# Minibinder design against a DUF1947 domain-containing protein

The target was a DUF1947 domain-containing protein from a Candidatus Bathyarchaeota archaeon.

Target sequence: MSKGFKRCFVRSKEAKRIIKDASERLGLRNDVLMPNAKVELVETDFCQLFLVNGEPILFKVDEKIFPTLFFNEAVRFLPKVVVDMGAVPHVCNGANVMAPGVVCLEGNFNRGEVVVVIDERHGKPLAIGESLFTSLEFSEMKHGTVVKNFHFVGDKIWKLARSLIDKF

Starting binder sequence: MTYSEIIEKLNKPIRPLSEAFFAFLLLYSDEGLGSDEEYEKFTEAHKPIRDALEESRDIVKEAKEKE

The two are predicted to dock like this:
Amino acid sequence: MSKGFKRCFVRSKEAKRIIKDASERLGLRNDVLMPNAKVELVETDFCQLFLVNGEPILFKVDEKIFPTLFFNEAVRFLPKVVVDMGAVPHVCNGANVMAPGVVCLEGNFNRGEVVVVIDERHGKPLAIGESLFTSLEFSEMKHGTVVKNFHFVGDKIWKLARSLIDKF
Amino acid sequence: MTYSEIIEKLNKPIRPLSEAFFAFLLLYSDEGLGSDEEYEKFTEAHKPIRDALEESRDIVKEAKEKE
């Protein structure tokens, strides 16, 4: 059995700051992440996971905040990087997205922005990543890493978040 | 048989293998039909199969480039 994780409420001032920072980074409206939401922190050795009104929808790693794959509104809203079926097992094993694996893009983004990696067949959200280039630059990329993979289906963050949802 | 023909034969199973992976992924992620342990066992078993095919193909590609 893995070691237990400490779960505690974040103080109101810090909770507001986390919500504000997440909304700005993800481009979300106030009616998606309410400024007065209750925020809980689960501290782990691989990330800080945040529950917003009981939902494990945000995480932080390397001082960067991201949505989990359970944050459905963020996943729906954010730009998409569509990968071919051959790339799917690699992405779902933690590999970064390489230029040859990209089929197309949905939406626009700049360097350092959060993107959702989806498959070409069903549009299934596979991973949350950070783009290394602008959306305009992607069409010119023939090789190399284009998205850094931070969170994917079945990873440690997924398992932790899912366990918190299932226990409820 | 040419290097190109060998590469094609090695590429042929990769897409169906990835599609099988994706089908299991959907059962795990969307249907809740696999435990975390079962999904982990599947991904650990699937990875060496795909890696072996890709490595074999890459060896032939490198040999072809040296011609």
């Amino acid at each position: 059995m893995s070691k237990g994780f400490k779960r505690c409420f974040v103080r109101s001032k810090e909770a507001k700051r986390i919500i504000k920072d997440a909304s700005e980074r993800l481009g979300l409206r106030n009616d998606v992440l309410m400024p007065n939401a209750k925020v809980e922190l689960v501290e782990t050795d691989f990330c800080q996971l945040f529950l917003v009104n009981g939902e494990p929808i945000l995480f932080k790693v390397d001082e960067k905040i991201f949505p989990t794959l359970f944050f459905n509104e963020a996943v729906r809203f954010l730009p998409k990087v569509v990968v071919d079926m051959g790339a799917v097992p690699h992405v779902c094993n933690g590999a970064n997205v390489m230029a040859p694996g990209v089929v197309c893009l949905e939406g626009n983004f700049n360097r350092g922005e959060v993107v959702v990696v989806i498959d070409e067949r069903h549009g299934k959200p596979l991973a949350i990543g950070e783009s290394l280039f602008t959306s305009l630059e992607f069409s010119e990329m023939k090789h190399g890493t284009v998205v850094k993979n931070f969170h994917f289906v079945g990873d440690k963050i997924w398992k932790l978040a899912r366990s918190l949802i299932d226990k409820f | 048989m040419t290097y190109s023909e060998i590469i094609e034969k090695l590429n042929k199973p990769i897409r169906p293998l990835s599609e099988a992976f994706f089908a299991f992924l959907l059962l795990y992620s969307d249907e809740g039909l696999g435990s975390d342990e079962e999904y982990e066992k599947f991904t650990e078993a699937h990875k060496p199969i795909r890696d072996a095919l890709e490595e074999s193909r890459d060896i032939v590609k490198e040999a072809k480039e040296k011609e």

All structures and outcomes below are predictions from a structural model and have not been verified by measurement.

## Contacts along the two binder helices

The binder bearing Tyr28Trp/Arg50Asn was predicted to engage the target more tightly than its parent, the starting design. On binder helix 1, Tyr28 had hydrogen-bonded to the target's Trp158 and Arg162. The larger tryptophan gave up these bonds and lay against target Gly154, Trp158 and Lys159. On helix 2, Asn50 kept a hydrogen bond to target His90 but lost the arginine's reach to Gly86 and Pro89. Broader aromatic packing may have helped, although neither mutation was tested alone. This design became the parent.

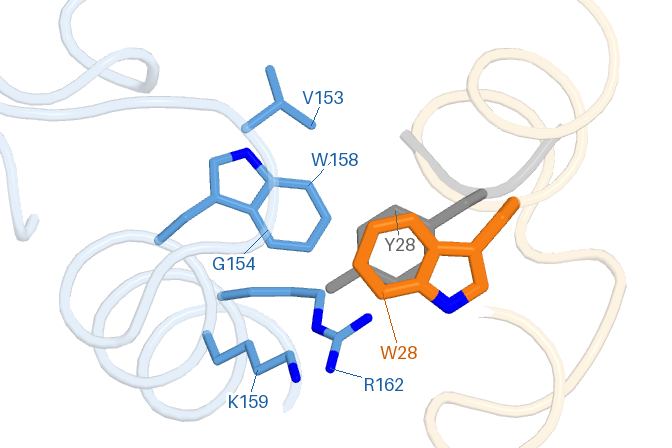
Tyr28Trp beside target Gly154, Trp158 and Lys159, with the old side chain gray, the new one orange and target residues blue. Only one of the repeated predictions is pictured each time, with dashes for its possible hydrogen bonds; the discussion ignores those that don't recur across predictions.

For Phe22Leu/Thr43Lys, predicted affinity improved over the parent. Leu22, on helix 1, kept the phenylalanine's contacts with target Met85, Val88, Asp119 and His122, losing only Lys124. On helix 2, Thr43 had made no lasting contact, whereas the longer lysine hydrogen-bonded to the backbone of target Cys92. Binder Ser18 also gained a hydrogen bond to the backbone of target Met85. Either a better fit at position 22 or the new bonds could explain the gain. Both mutations were carried into the new parent.

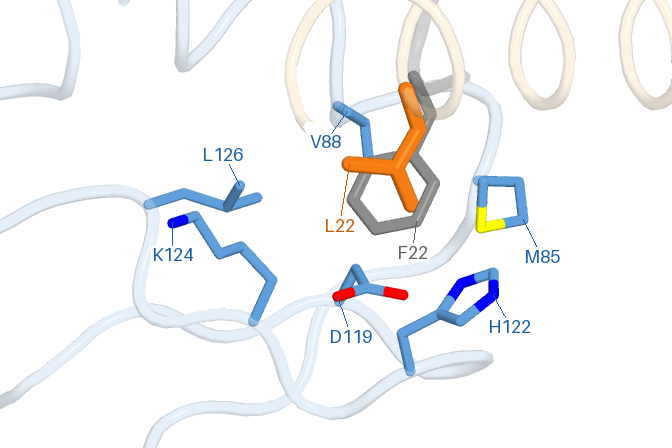
Phe22Leu among target Met85, Val88, Asp119 and His122.

With Leu22Glu/Leu26Met, predicted binding held steady. Glu22 still touched target Met85 and Val88, but lost His122 and brought its negative charge near Asp119. Met26, a turn further along helix 1, met target His122 and Lys124 just as leucine had. The site may be open enough for the carboxylate to stay hydrated. The parent was retained.

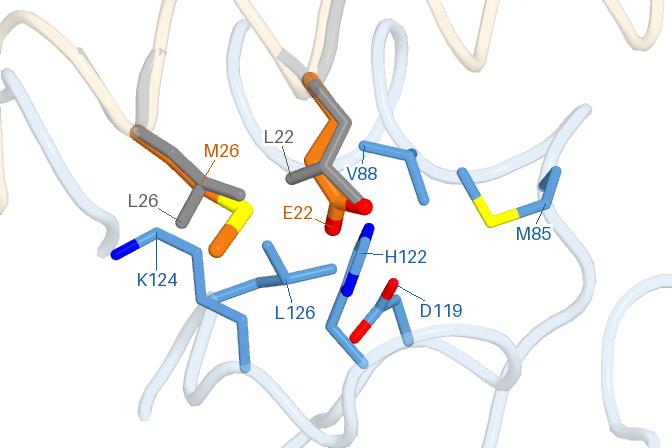
Leu22Glu/Leu26Met near target Met85, Val88, Asp119, His122 and Lys124.

## The edge near target Met85 and Glu120

The computed verdict on Arg15Tyr/Glu55Lys was greatly reduced binding. Arg15, on helix 1, had rested against target Met85 and formed a salt bridge with Glu120, despite the like charge of nearby Arg121. Tyrosine touched target Asp84 and Met85 but could not replace the ion pair. Position 55 made no stable contact before or after, and binder Lys43 lost its backbone hydrogen bond. The missing salt bridge was a plausible cause, and the design was set aside.

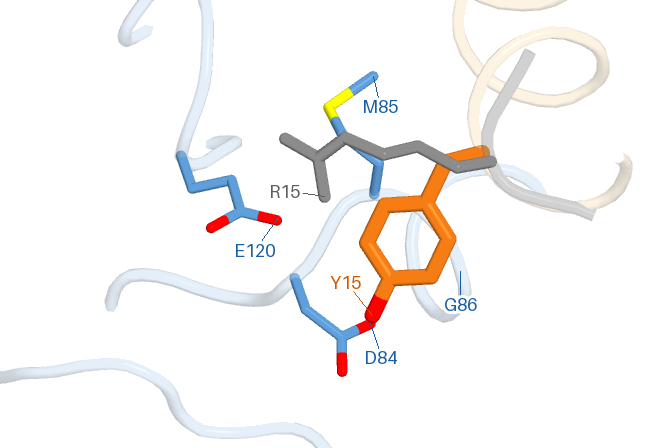
Arg15Tyr near target Asp84, Met85 and Glu120.

In the Arg15Tyr/Glu54Trp variant, the modelled interaction with the target was weakened. Tyr15 hydrogen-bonded to target Asp84, but the Glu120 salt bridge was again absent. On helix 2, Trp54 exchanged the glutamate's hydrogen bond to target His90 for one to the Gly86 backbone, and leaned on both residues. These contacts may have softened the loss compared with the previous design, but the parent stayed.

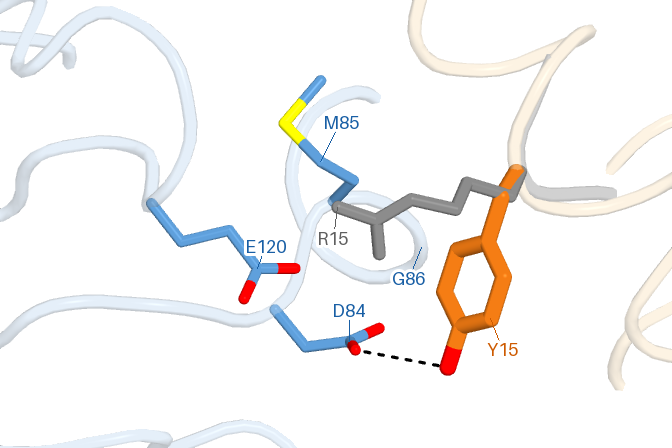
Arg15Tyr beside target Asp84, Met85, Gly86 and Glu120.

## The target helix bearing Val88, His90 and Cys92

In the presence of Phe21Asp/Leu25Phe, predicted binding appeared sharply diminished, and the model could not place the binder reliably. In the parent, Phe21 covered target Val88, Pro89 and Cys92, while Leu25 touched Cys92 and Val153. Both lay on helix 1, facing a nonpolar patch. Burying aspartate there would probably be costly, and the bulkier Phe25 may have added crowding. Neither mutation was kept.

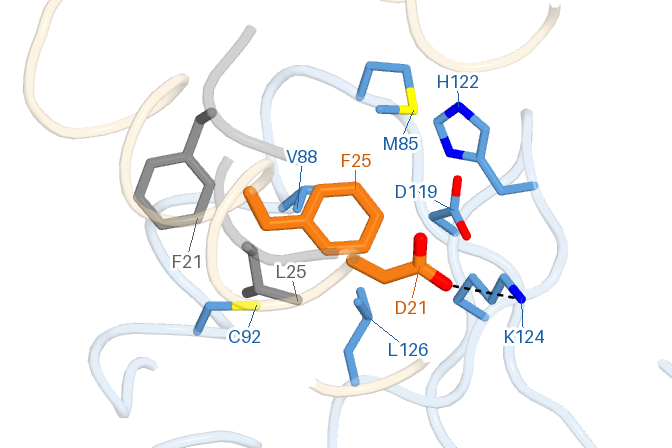
Phe21Asp/Leu25Phe near target Met85, Val88 and Cys92.

The binder bearing Asp51Gln/Glu54Asp was expected to engage the target far less tightly than the parent. On helix 2, Asp51 had only grazed target His90, and glutamine made no lasting contact. Asp54 kept the hydrogen bond to His90. Further away, binder Arg15 lost contact with target Met85, and binder Ser18 with Pro89. The shorter acid may have shifted the binder, but the contacts did not account for so large a drop. The parent was unchanged.

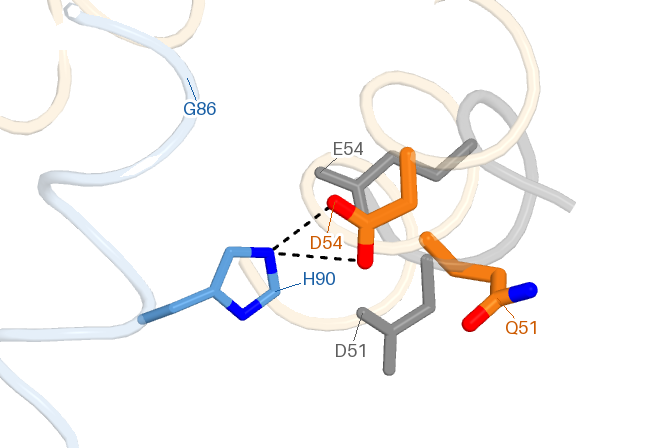
Asp51Gln/Glu54Asp beside target Gly86 and His90.

Predicted affinity for Leu25Asp/Ser29Phe fell far below that of the parent, with no dependable model of the complex. Aspartate put a charge where leucine had met the target's nonpolar Cys92 and Val153. One turn along helix 1, phenylalanine replaced a small serine lying against target Trp158. Either a buried charge or a clash could have been responsible, and the design was dropped.

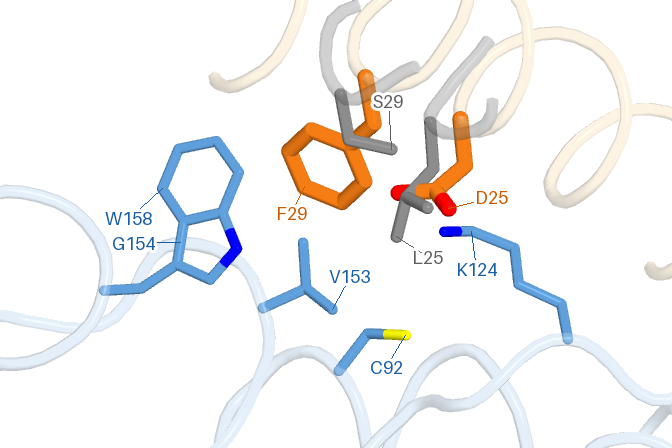
Leu25Asp/Ser29Phe near target Cys92, Val153 and Trp158.

With Phe21Glu/Asp36Ser, predicted binding worsened greatly, and the binder's position became uncertain. Glutamate removed the aromatic ring covering target Val88, Pro89 and Cys92. On helix 2, serine removed the charge that had paired with target Arg162. Both acids tried at position 21 thus accompanied large losses, suggesting a need for a hydrophobic side chain, although each came with another mutation. The parent was kept.

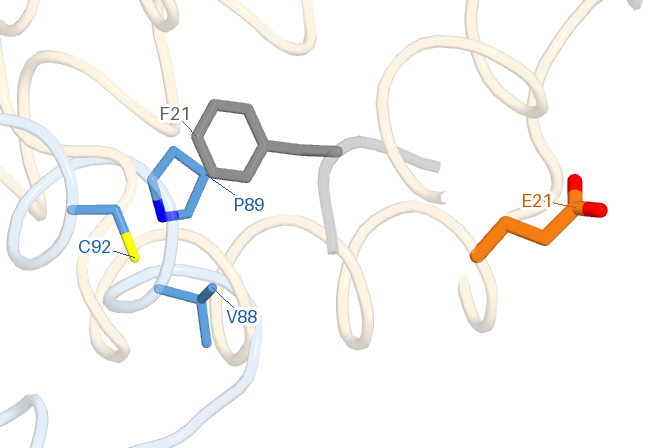
Phe21Glu, laid onto the parent's pose, beside target Val88, Pro89 and Cys92.

## Binder helix 2 and the facing positions on helix 1

The computed verdict on Tyr39Val/Asn50Gln was essentially unchanged binding. Tyr39, on helix 2, had only brushed target Cys92 and Val153, so valine had little to lose by falling out of contact. Gln50 traded the hydrogen bond to target His90 for one to the Gly86 backbone and touched Pro89. One polar contact seemed able to stand in for another, and the parent remained.

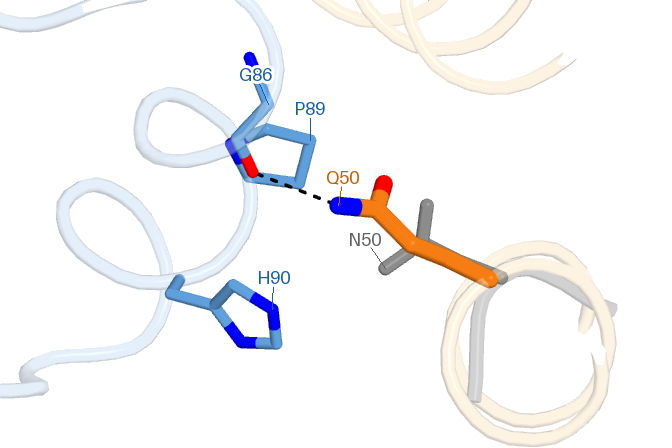
Asn50Gln near target Gly86, Pro89 and His90.

In the Arg15Ser/Lys43Arg variant, the predicted interaction was greatly weakened. Serine lost the salt bridge to target Glu120 and scarcely reached Met85. Arg43 kept a positive charge but bonded to target Asn93 in place of the Cys92 backbone. As with tyrosine, removing Arg15 coincided with a decline, which supported a role for its salt bridge without isolating it. The design was not carried forward.

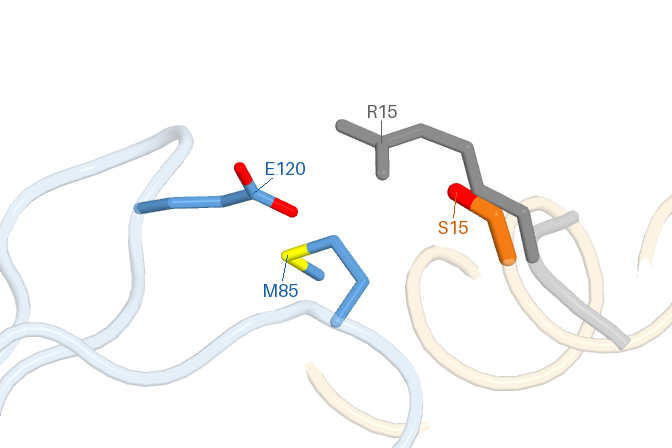
Arg15Ser near target Met85 and Glu120.

In the presence of Ser29Phe/Asn50Asp, modelled binding appeared severely diminished, and no trustworthy arrangement of the complex emerged. Asp50 introduced a charge where asparagine had hydrogen-bonded to target His90. Phe29 again put a large ring where serine had sat against target Trp158. Its recurrence in a large loss suggested limited room there, though Asp50 may also have contributed. The parent stood.

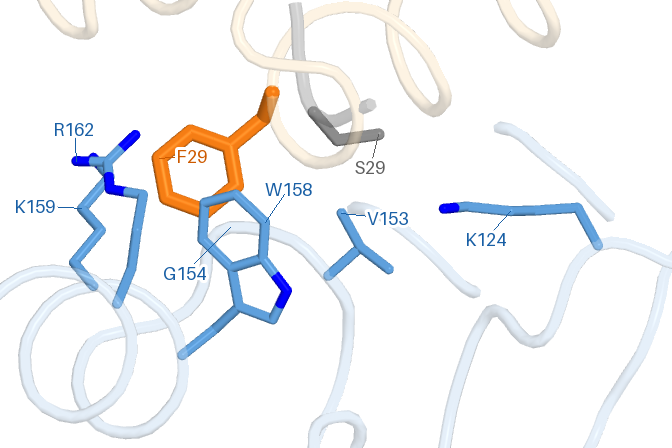
Ser29Phe, laid onto the parent's pose, near target Lys124, Val153 and Trp158.

The binder bearing Leu22Ala/Asn50His was predicted to engage the target about as tightly as the parent. Alanine lost target Asp119 and His122 and kept only slight contact with Met85 and Val88. His50 preserved the hydrogen bond to target His90, added one to the Gly86 backbone, and nestled against Pro89. A gain at position 50 may have offset a loss at 22, or both positions may simply be tolerant. The parent was retained.

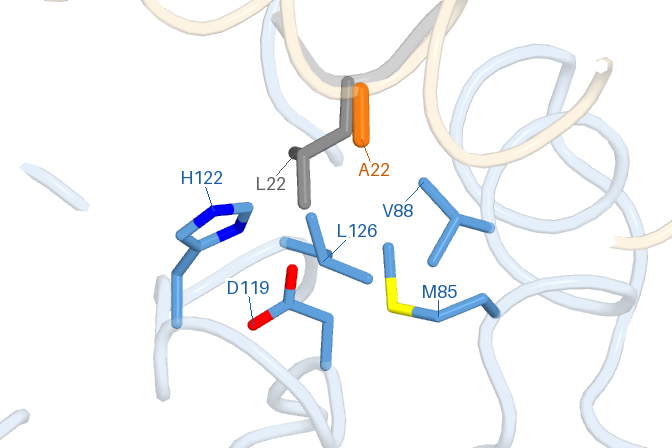
Leu22Ala near target Met85, Val88, Asp119 and His122.

For Lys43Tyr/Lys47Val, predicted affinity declined steeply from the parent. Tyr43 lay against target Asn93 and hydrogen-bonded to it, giving up the bond to the Cys92 backbone. Val47, also on helix 2, lost the lysine's marginal contact with Asn93. As with Arg43, a bond to Asn93 seemed a poor substitute, although valine's weak preference for helices might also have mattered. Neither mutation was adopted.

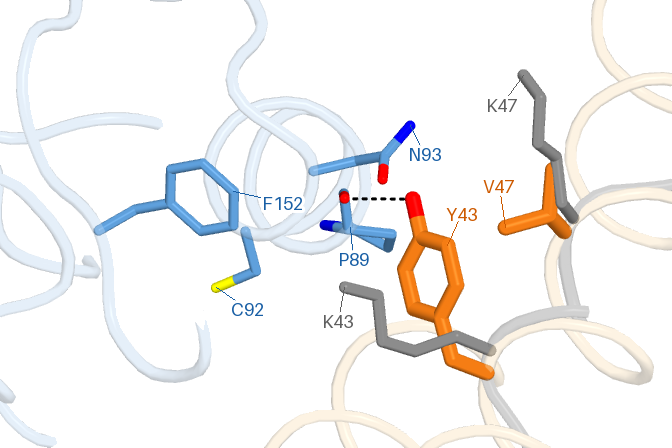
Lys43Tyr/Lys47Val near target Pro89, Cys92 and Asn93.

## The target's Asp119 to Lys124 segment and the charged rim

With Asn11Ser/Leu22Phe, predicted binding worsened markedly, and the binder could not be positioned with confidence. Asn11, on helix 1, had made no stable target contact. Phe22 restored the original ring where leucine had met target Met85, Val88, Asp119 and His122. Earlier designs had accommodated that ring, so its bulk alone was an unlikely explanation, and the contacts offered no other. The parent was kept.

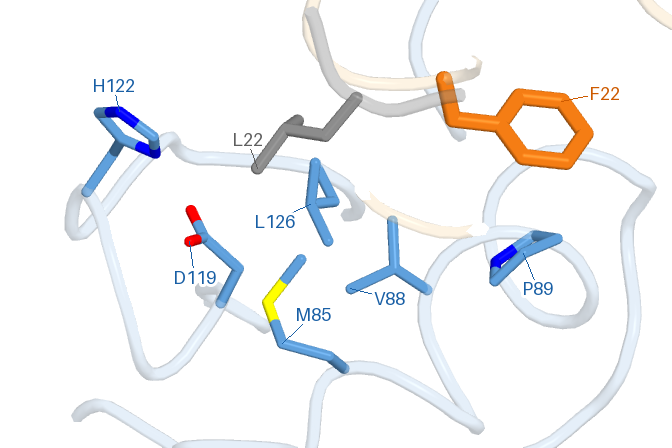
Leu22Phe, laid onto the parent's pose, among target Met85, Val88, Asp119 and His122.

The computed verdict on Leu22Asn/Glu54Asp was much reduced binding. Asn22 hydrogen-bonded to target Asp119 and His122 but lost Val88. Asp54 made only glancing contact with target His90, and binder Asn50 lost its bond to that residue too. Since position 22 had tolerated glutamate and alanine, while Asp54 had already accompanied a large drop, the shortened acid was the likelier cause. The design was set aside.

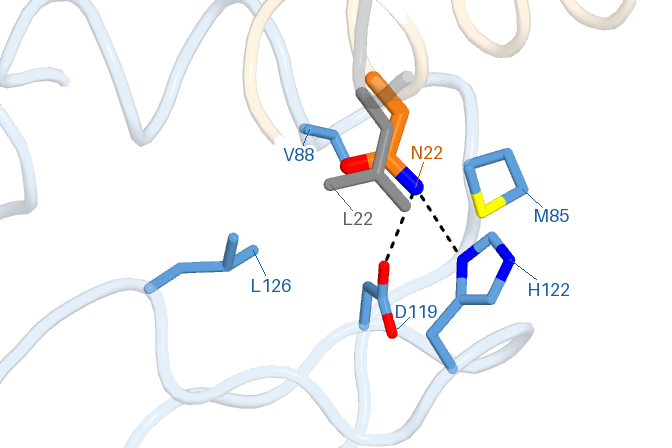
Leu22Asn beside target Met85, Val88, Asp119 and His122.

In the Asp30Asn/Glu40Arg variant, the predicted interaction was weakened. On helix 1, Asn30 reduced a salt bridge with target Lys124 to a hydrogen bond. On helix 2, Arg40 lost the glutamate's salt bridge with target Lys159 and found no stable partner. Removing acids opposite these lysines probably cost electrostatic attraction, and the parent was retained.

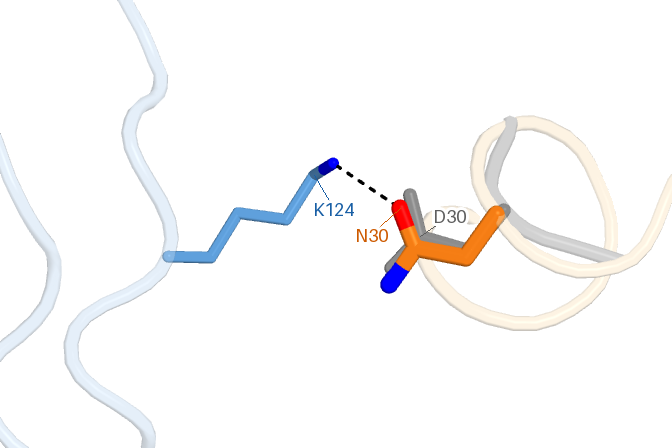
Asp30Asn beside target Lys124.

## The complete interface

The best design overall carried Phe22Leu/Tyr28Trp/Thr43Lys/Arg50Asn. It was predicted to bind far better than the starting design, with a confidently modelled interface.

Final binder sequence: MTYSEIIEKLNKPIRPLSEAFLAFLLLWSDEGLGSDEEYEKFKEAHKPINDALEESRDIVKEAKEKE

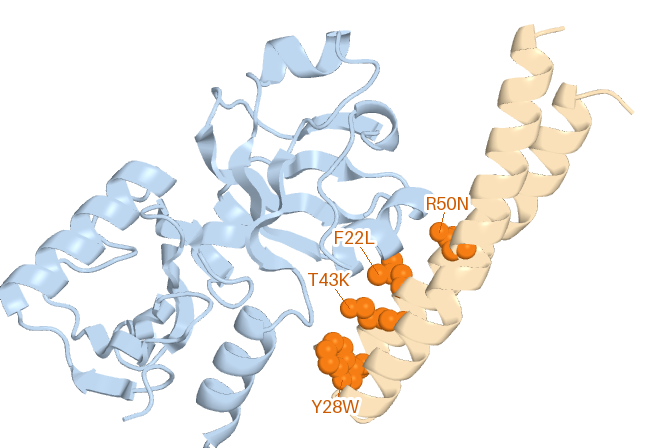
The final complex, with the target pale blue, the binder pale orange and the side chains that differ from the start as orange spheres.

Because mutations came in pairs, the preferences of single positions remained inferences. At the center, the predictions favored hydrophobic side chains, with binder Phe21 and Leu25 covering target Val88, Pro89, Cys92 and Val153. They also favored Trp28 and a small residue at position 29 against target Trp158. Leucine suited position 22, although alanine and glutamate were tolerated in the pairs tried.

Around this center, the predictions favored complementary charges: binder Arg15 opposite target Glu120, and binder Asp30, Asp36 and Glu40 opposite target Lys124, Arg162 and Lys159, respectively. On helix 2, they favored Lys43 reaching the backbone of target Cys92, Glu54 reaching target His90, and asparagine, glutamine or histidine at position 50.

The changes they disfavored in the binder were acids at 21 or 25, a bulky ring at 29, aspartate at 54, replacement of Arg15 or Lys43, and loss of the acids facing the target's basic rim.